Q: What surface of the target does this nanobody cover? The target is a DUF4258 domain-containing protein from a Candidatus Pacearchaeota archaeon.

Target: MKIILTQHVKEQMEERGISEDEIINTIKYPENTRKIDELYYAQKKTAQGTIEVVYEKQSYIKVITVYPL

Starting nanobody: QVQLQESGGGLVMTGGSLRLSCAVSGRTSRLIIVAWFRQAPGKEREFVSGMQWALGRTYSADSVKDRFTISRDKTKNTVYLQMNSLKPEDTAVYYCAASNYGGGPEDFTPDGDWYWGQGTQVTVSS

A model of the two together, with the target as the first chain:
């Protein structure tokens, strides 16, 4: 399944030191996932702490935002 | 698109309490965060209190975090700001704002990509 990172997310990644691999791993192998309304909220622990990835899922996955917890 | 309308502002004595409401309408299914900001005359708009729309984590400015509480009624799409122990320095126009972006504590800044309400005046008298 294709994963799309918006320009907004790419800026968040740079500002927060979050890698594309960390985002992909959080979506594919989350420790926790919730769906609320149209969005998915996935969490995974990284070496710097837990991150949360918010994405929508249709024929592809569009990452909406990412932030440390 | 998202529309916000604040209400509940007014005149209150020092030490009093006030609850602001923000009716949120439109496409709310993609909202990530909602927040209250305020702007006193001659000052920049500043963050007051915010929360994740769906997940409910809250964040507040240090100056208000033991006195103000943000909350949300999911059945009405209404956001509240409970303001206790009010001081004259809390006098400002209060704005409700919502965003499809952000979500962490560093995302609650006035220069974010926000939908804004019109504001409601809060005046705290001695």
């Amino acid at each position: 399944m294709k994963i799309i990172l918006t320009q907004h997310v790419k800026e968040q990644m740079e500002e927060r030191g979050i890698s594309e691999d960390e985002i992909i791993n959080t979506i594919k192998y989350p420790e926790n996932t919730r769906k609320i309304d149209e969005l998915y909220y996935a969490q995974k622990k990284t070496a710097q702490g837990t991150i949360e990835v918010v994405y929508e899922k249709q024929s592809y996955i569009k990452v909406i935002t990412v932030y440390p917890l | 698109q998202v529309q916000l309308q604040e209400s509940g502002g007014g005149l209150v004595m020092t030490g009093g309490s006030l609850r602001l409401s923000c009716a949120v309408s439109g496409r709310t299914s993609r909202l990530i965060i909602v927040a209250w900001f305020r702007q006193a005359p001659g000052k920049e708009r500043e963050f007051v209190s915010g929360m994740q729309w769906a997940l409910g984590r809250t964040y507040s400015a240090d100056s208000v975090k033991d006195r103000f509480t943000i909350s949300r009624d999911k059945t009405k799409n209404t956001v509240y700001l409970q303001m206790n122990s009010l001081k004259p320095e809390d006098t400002a126009v209060y704005y409700c704002a919502a965003s499809n972006y952000g979500g962490g504590p560093e995302d609650f800044t006035p220069d974010g990509d926000w939908y804004w309400g019109q504001g409601t005046q809060v005046t705290v008298s001695s």

A: It covers a face of strands bearing I36, Y41, E52, E56, T65 and Y67, along with helical H8 and R16 and loop residues such as E38 and L69. All structures and outcomes here are computed predictions, not measurements. Numbering is sequential along each chain, with no antibody scheme.

Q: With the starting nanobody as the baseline, what does G103N do in CDR3?

A: G103 only grazes target Y67, yet the modelled interaction gets much weaker. No reliable pose emerges, so the cause is uncertain; the loop may need glycine's small size or backbone freedom.

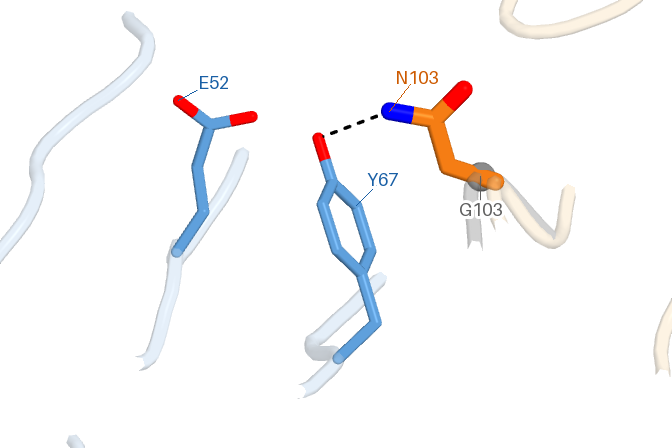
G103N near target E52 and Y67, with the old side chain gray, the new one orange and target residues blue. These views use one predicted model apiece and draw its polar contacts as dashes; the discussion ignores those that don't recur across predictions.

Q: What about L31G+R57K?

A: In CDR1, L31 brushes target Y41; in CDR2, R57 forms a salt bridge with target E52 and rests against L69. The variant is predicted to bind worse. Neither new residue holds a contact, although binder L55 and P105 gain packing on target I36 and L69, respectively. Lysine may lack arginine's reach, but L31G could also contribute.

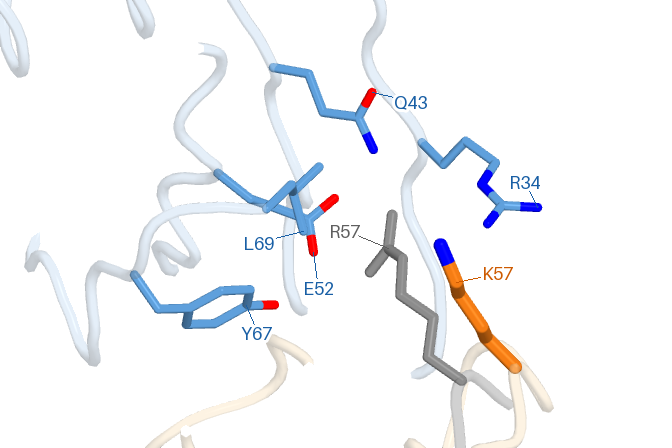
R57K with target R34, Q43, E52, Y67 and L69.

Q: And R27K+G104N?

A: R27 in CDR1 forms a salt bridge with target E38, and G104 in CDR3 skims target Y67. This pair comes out behind in the prediction. N104 packs against Y67, while K27 hardly reaches E38. Either the lost bridge or the lost glycine might be responsible.

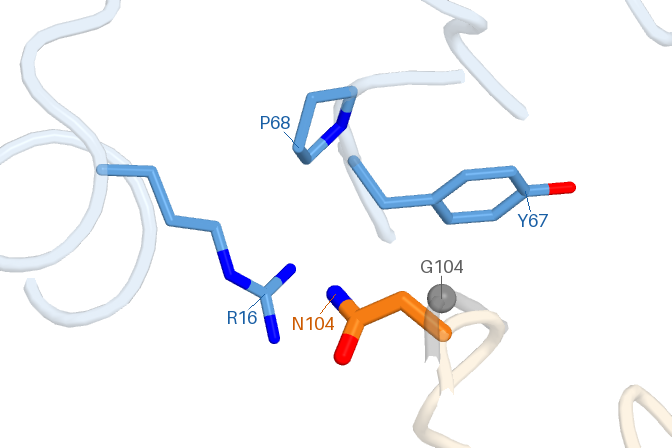
G104N beside target R16, Y67 and P68.

Q: How does I32F+G103D fare?

A: I32 in CDR1 lightly touches target L39, Y41, V54, I64 and T65, and G103 grazes Y67. The change is computed to be strongly unfavorable, with no dependable pose. Phenylalanine could crowd the strands, though replacing G103 may be enough.

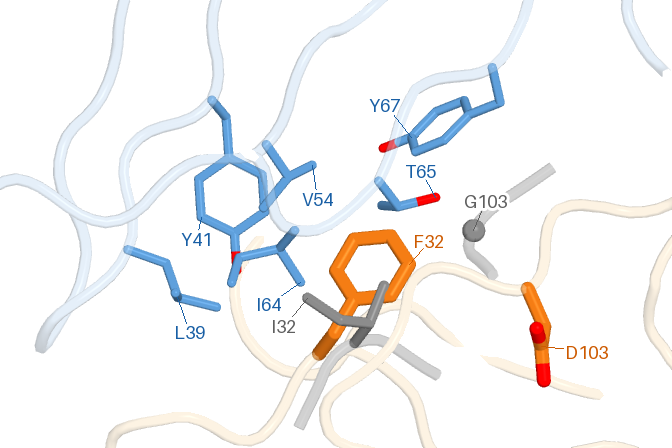
I32F+G103D among target L39, Y41, V54, I64, T65 and Y67.

Q: What happens with Y101F?

A: Y101 in CDR3 lies against target H8. Predicted binding is about unchanged, and the baseline stays. F101 keeps that packing, suggesting the hydroxyl adds little.

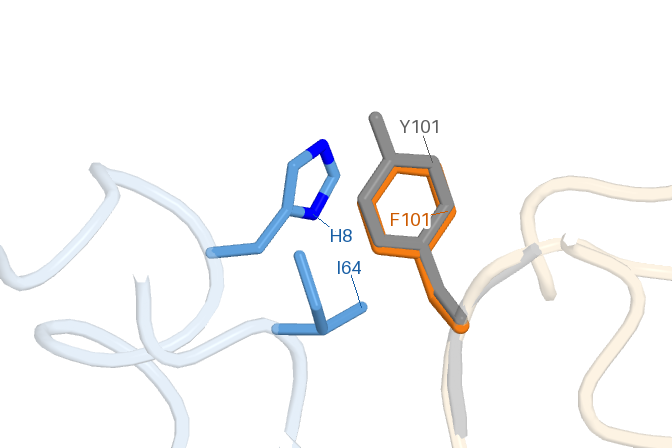
Y101F beside target H8 and I64.

Q: What about R27K+R57L?

A: These arginines pair with target E38 and E52, respectively, and R57 also meets L69. The modelled interaction gets far weaker, and the binder has no trustworthy placement. Leucine cannot form a salt bridge, a plausible cause that this pair does not isolate.

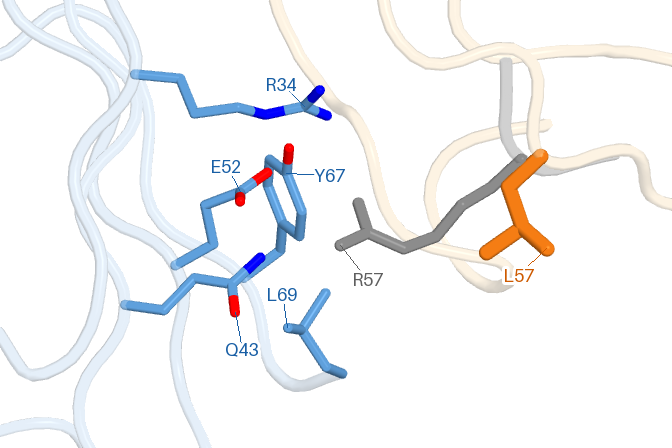
R57L with target R34, Q43, E52, Y67 and L69.

Q: And Y101I+E106D, both in CDR3?

A: Y101 packs against target H8, while E106 brushes target R16 and P68. The variant comes out ahead in the prediction and becomes the baseline. I101 still meets H8, and D106 has no lasting contact. A smaller aliphatic side chain may suit H8, but neither mutation can take the credit alone.

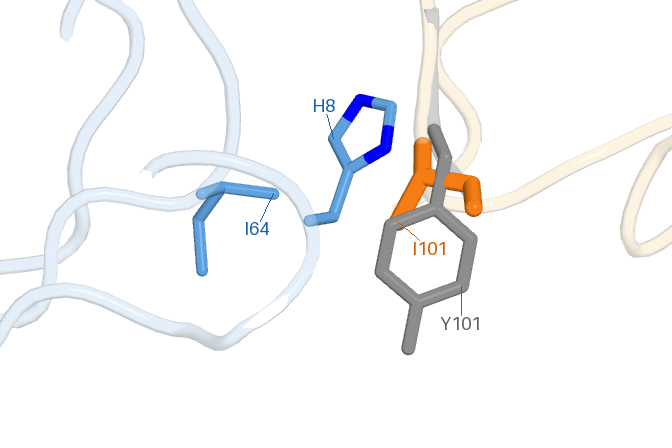
Y101I beside target H8 and I64.

Q: What does L55V do?

A: L55 in CDR2 rests on target Y41. With valine, the design is predicted to bind worse. V55 touches target R34 and Y41, and binder I32 gains packing against target I64, so the contacts do not explain the loss.

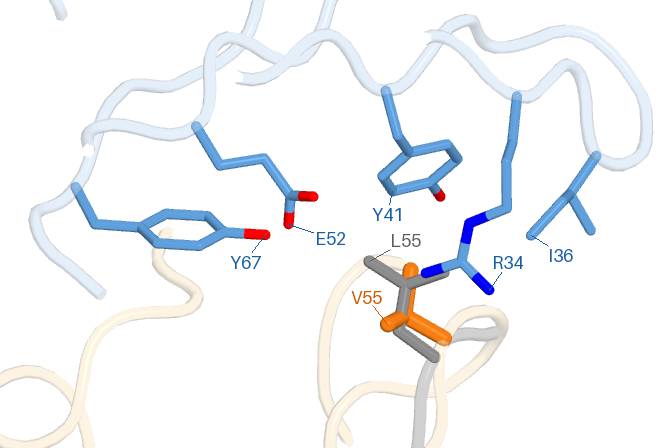
L55V among target R34, I36, Y41, E52 and Y67.

Q: How about G102V+G103I?

A: In CDR3, the backbone of G102 hydrogen-bonds to target T65, and G103 skims Y67. The pair is computed to be highly unfavorable. No convincing pose results; two branched side chains might keep the backbone from lying against the target strand.

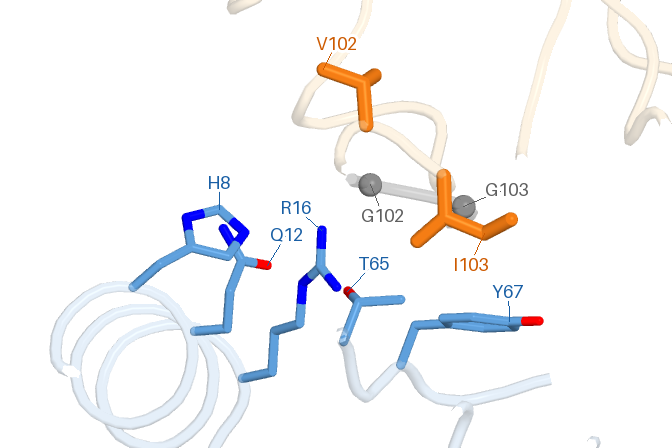
G102V+G103I near target H8, Q12, R16, T65 and Y67.

Q: And R57M by itself?

A: R57 bridges to target E52 and leans on L69. Methionine comes out far behind in the prediction, without a reliable pose. It is long but uncharged, so this single mutation suggests that arginine's charged tip is what matters.

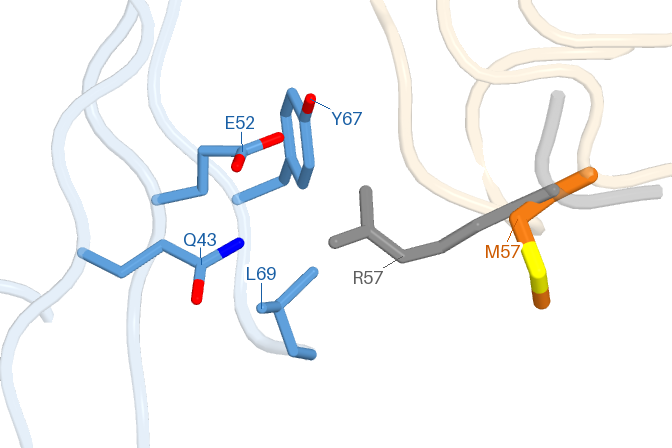
R57M with target Q43, E52, Y67 and L69.

Q: What comes of L55I+I101W?

A: L55 sits against target Y41 and I101 against target H8. The modelled interaction gets weaker. Both contacts persist, but binder R27 loses its bridge to target E38. The altered shapes may shift the binder, though the cause is unclear.

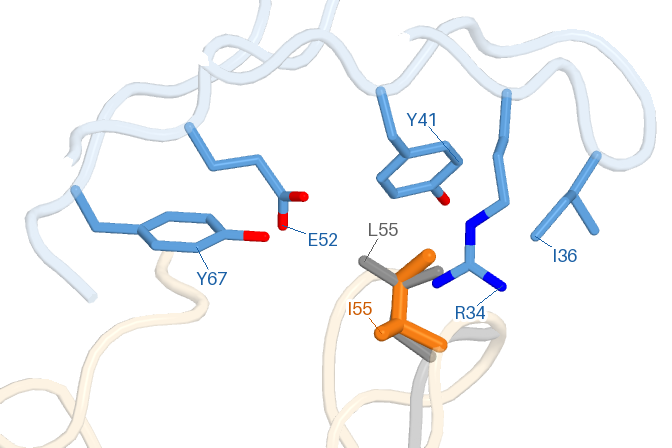
L55I among target R34, I36, Y41, E52 and Y67.

Q: What about Q52H in CDR2?

A: Binder Q52 makes only glancing contact with target E52 and Y67. The mutation is computed to be favorable and joins the baseline. H52 packs against target Y41 and hydrogen-bonds to Y67, while binder L55 gains contact with target R34. A polar ring probably suits these two tyrosines because it offers both a flat surface and a hydrogen-bonding partner.

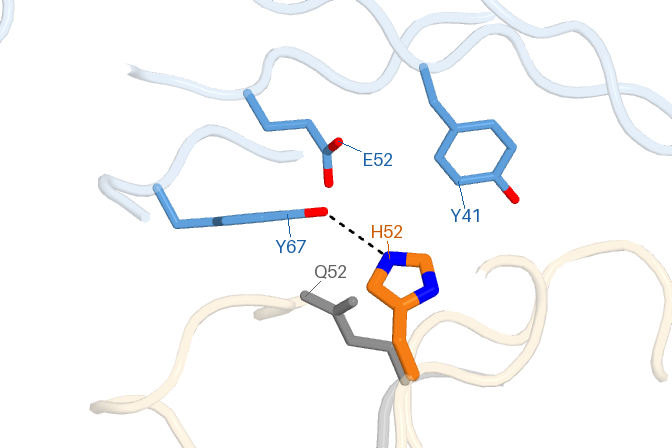
Q52H with target Y41, E52 and Y67.

Q: And G102R+G103R?

A: G102 supplies the backbone hydrogen bond to target T65, and G103 brushes Y67. This variant is predicted to bind far worse and cannot be placed with confidence. Two bulky, positive side chains probably do not fit where the backbone approaches so closely.

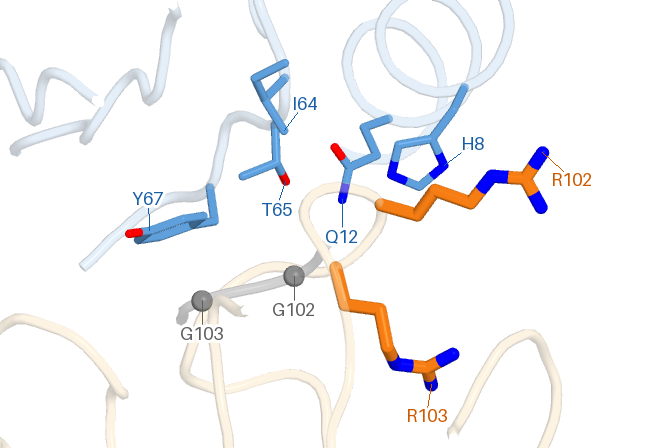
G102R+G103R laid onto the earlier design's pose, with target H8, Q12, I64, T65 and Y67.

Q: How does R57F+P105K do?

A: R57 pairs with target E52, and P105 in CDR3 rests on target L69. The prediction puts the variant far behind. Neither replacement keeps a stable contact. Losing the salt bridge is a likely cause, as with R57M, and losing proline's packing may add to it.

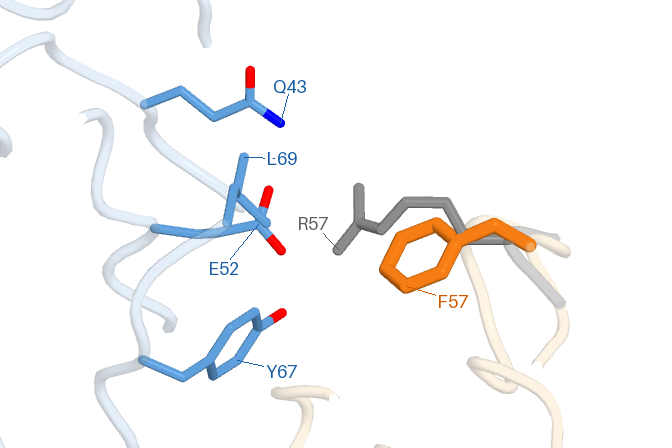
R57F near target Q43, E52, Y67 and L69.

Q: What about D106E+D107S?

A: In CDR3, D106 grazes target R16, while D107 forms a salt bridge with it. The modelled interaction becomes much weaker. E106 packs against target P68, but S107 holds no contact. Binder R30 gains packing on target E38 as R27 loses its bridge there. Since E106 merely restores the starting residue, the missing charge at 107 seems the likelier cause.

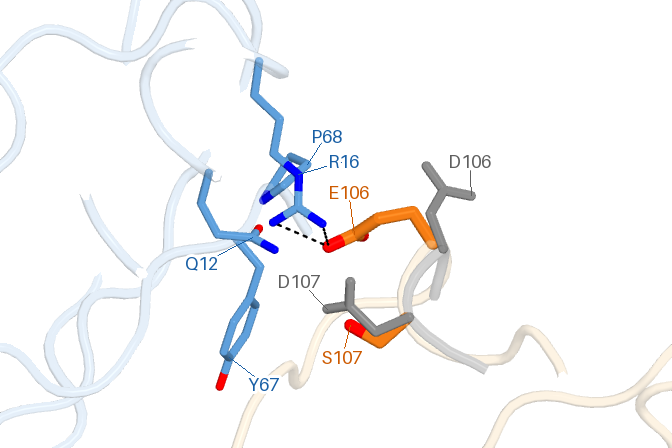
D106E+D107S with target Q12, R16, Y67 and P68.

Q: What does G103S do?

A: G103 lies at the edge of target Y67. Serine is computed to be strongly unfavorable, leaving no credible pose. Even a small side chain is costly, which suggests a tight space or a backbone shape that favors glycine.

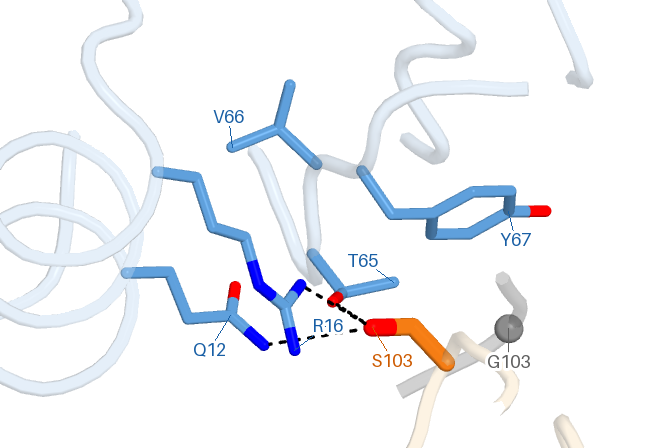
G103S near target Q12, R16, T65, V66 and Y67.

Q: And S29V+G104F?

A: In this baseline, S29 in CDR1 rests against target D37, and G104 skims target Y67 and P68. The pair is predicted to bind much worse. With no dependable pose, the reason is a guess: phenylalanine may disrupt the glycine-rich loop, or valine may suit the acidic patch poorly.

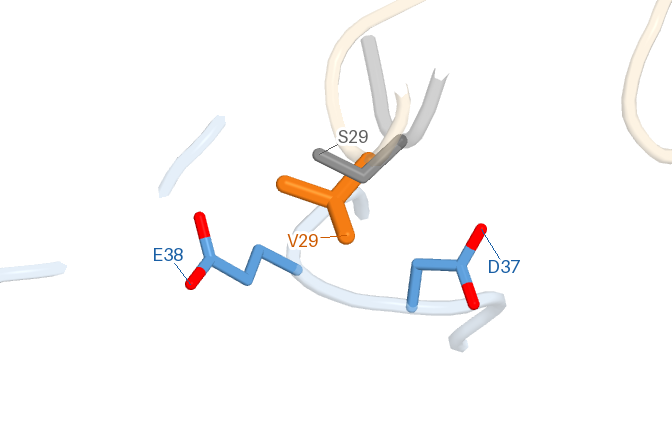
S29V beside target D37 and E38.

Q: How about S29K+I101L?

A: S29 touches target D37, and I101 touches target H8. The modelled interaction gets stronger, and both mutations enter the baseline. K29 and L101 keep those contacts, although binder R27 loses its bridge to target E38. Lysine may complement the acidic loop, though no salt bridge appears, or leucine may fit H8 better.

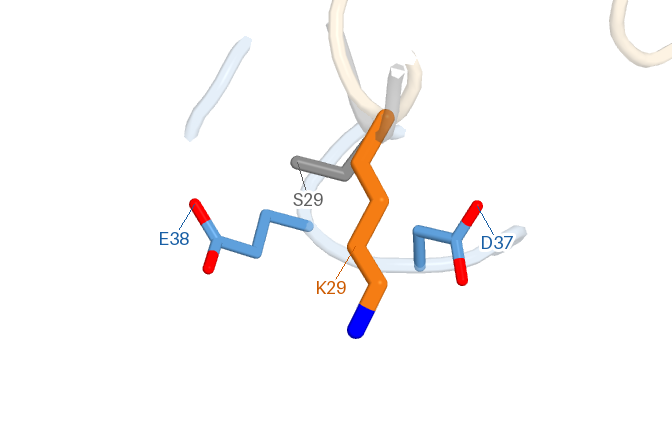
S29K beside target D37 and E38.

Q: What happens with A54D?

A: A54 in CDR2 nestles against target I36 and Y41. Aspartate comes out far behind in the prediction. D54 keeps both contacts and adds a hydrogen bond to Y41, but it sits close to target D37, and binder I32 loses its packing on target T65. Repulsion and partial burial of a charge probably outweigh the new bond.

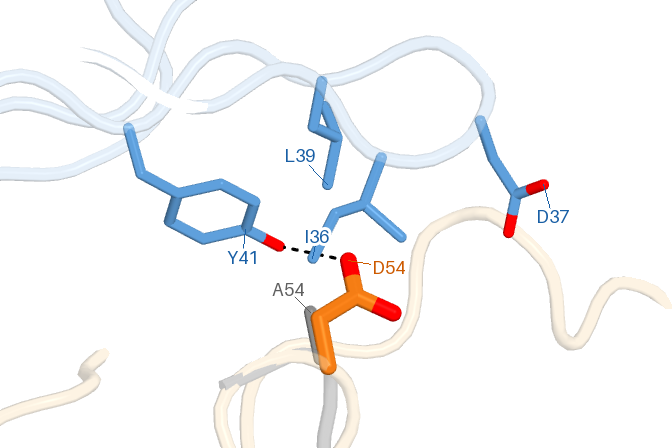
A54D among target I36, D37, L39 and Y41.

Q: Which design is best overall?

A: The one carrying S29K+Q52H+Y101L+E106D. It is predicted to bind far better than the start, with a confidently modelled interface.

Final nanobody: QVQLQESGGGLVMTGGSLRLSCAVSGRTKRLIIVAWFRQAPGKEREFVSGMHWALGRTYSADSVKDRFTISRDKTKNTVYLQMNSLKPEDTAVYYCAASNLGGGPDDFTPDGDWYWGQGTQVTVSS

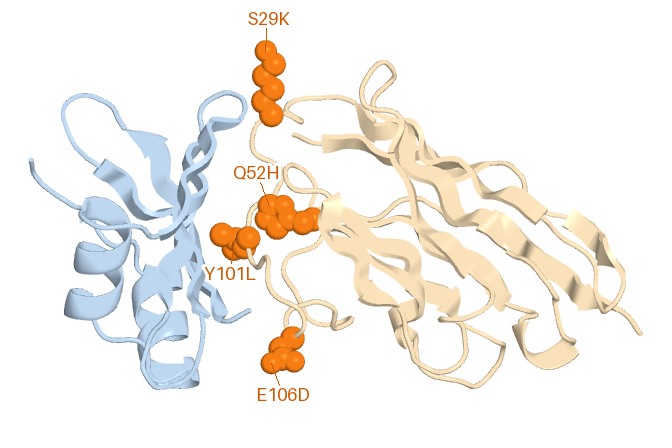
The whole final complex, target pale blue and binder pale orange, with side chains that differ from the start as orange spheres.

Q: So what does this target want from a binder?

A: The predictions favor salt bridges from binder R57 to target E52 and from D107 to R16. Binder R30 also pairs with target E56, though it is never varied. Over target Y41, they favor a small, uncharged alanine at 54, leucine at 55, and histidine at 52, which also hydrogen-bonds to target Y67.

In CDR3, they favor glycines at 102 to 104, most clearly at 103, with the G102 backbone bonded to target T65. Binder I32 and P105 add nonpolar packing against target T65 and L69. Leucine at 101 against target H8 and lysine at 29 beside target D37 are favored as a pair.

The predictions argue against a side chain at 103, an acid at 54, and removing the charge at 57 or, probably, 107. Added contacts alone do not ensure better predicted binding, and a glycine that hardly meets the target can be among the hardest residues to replace.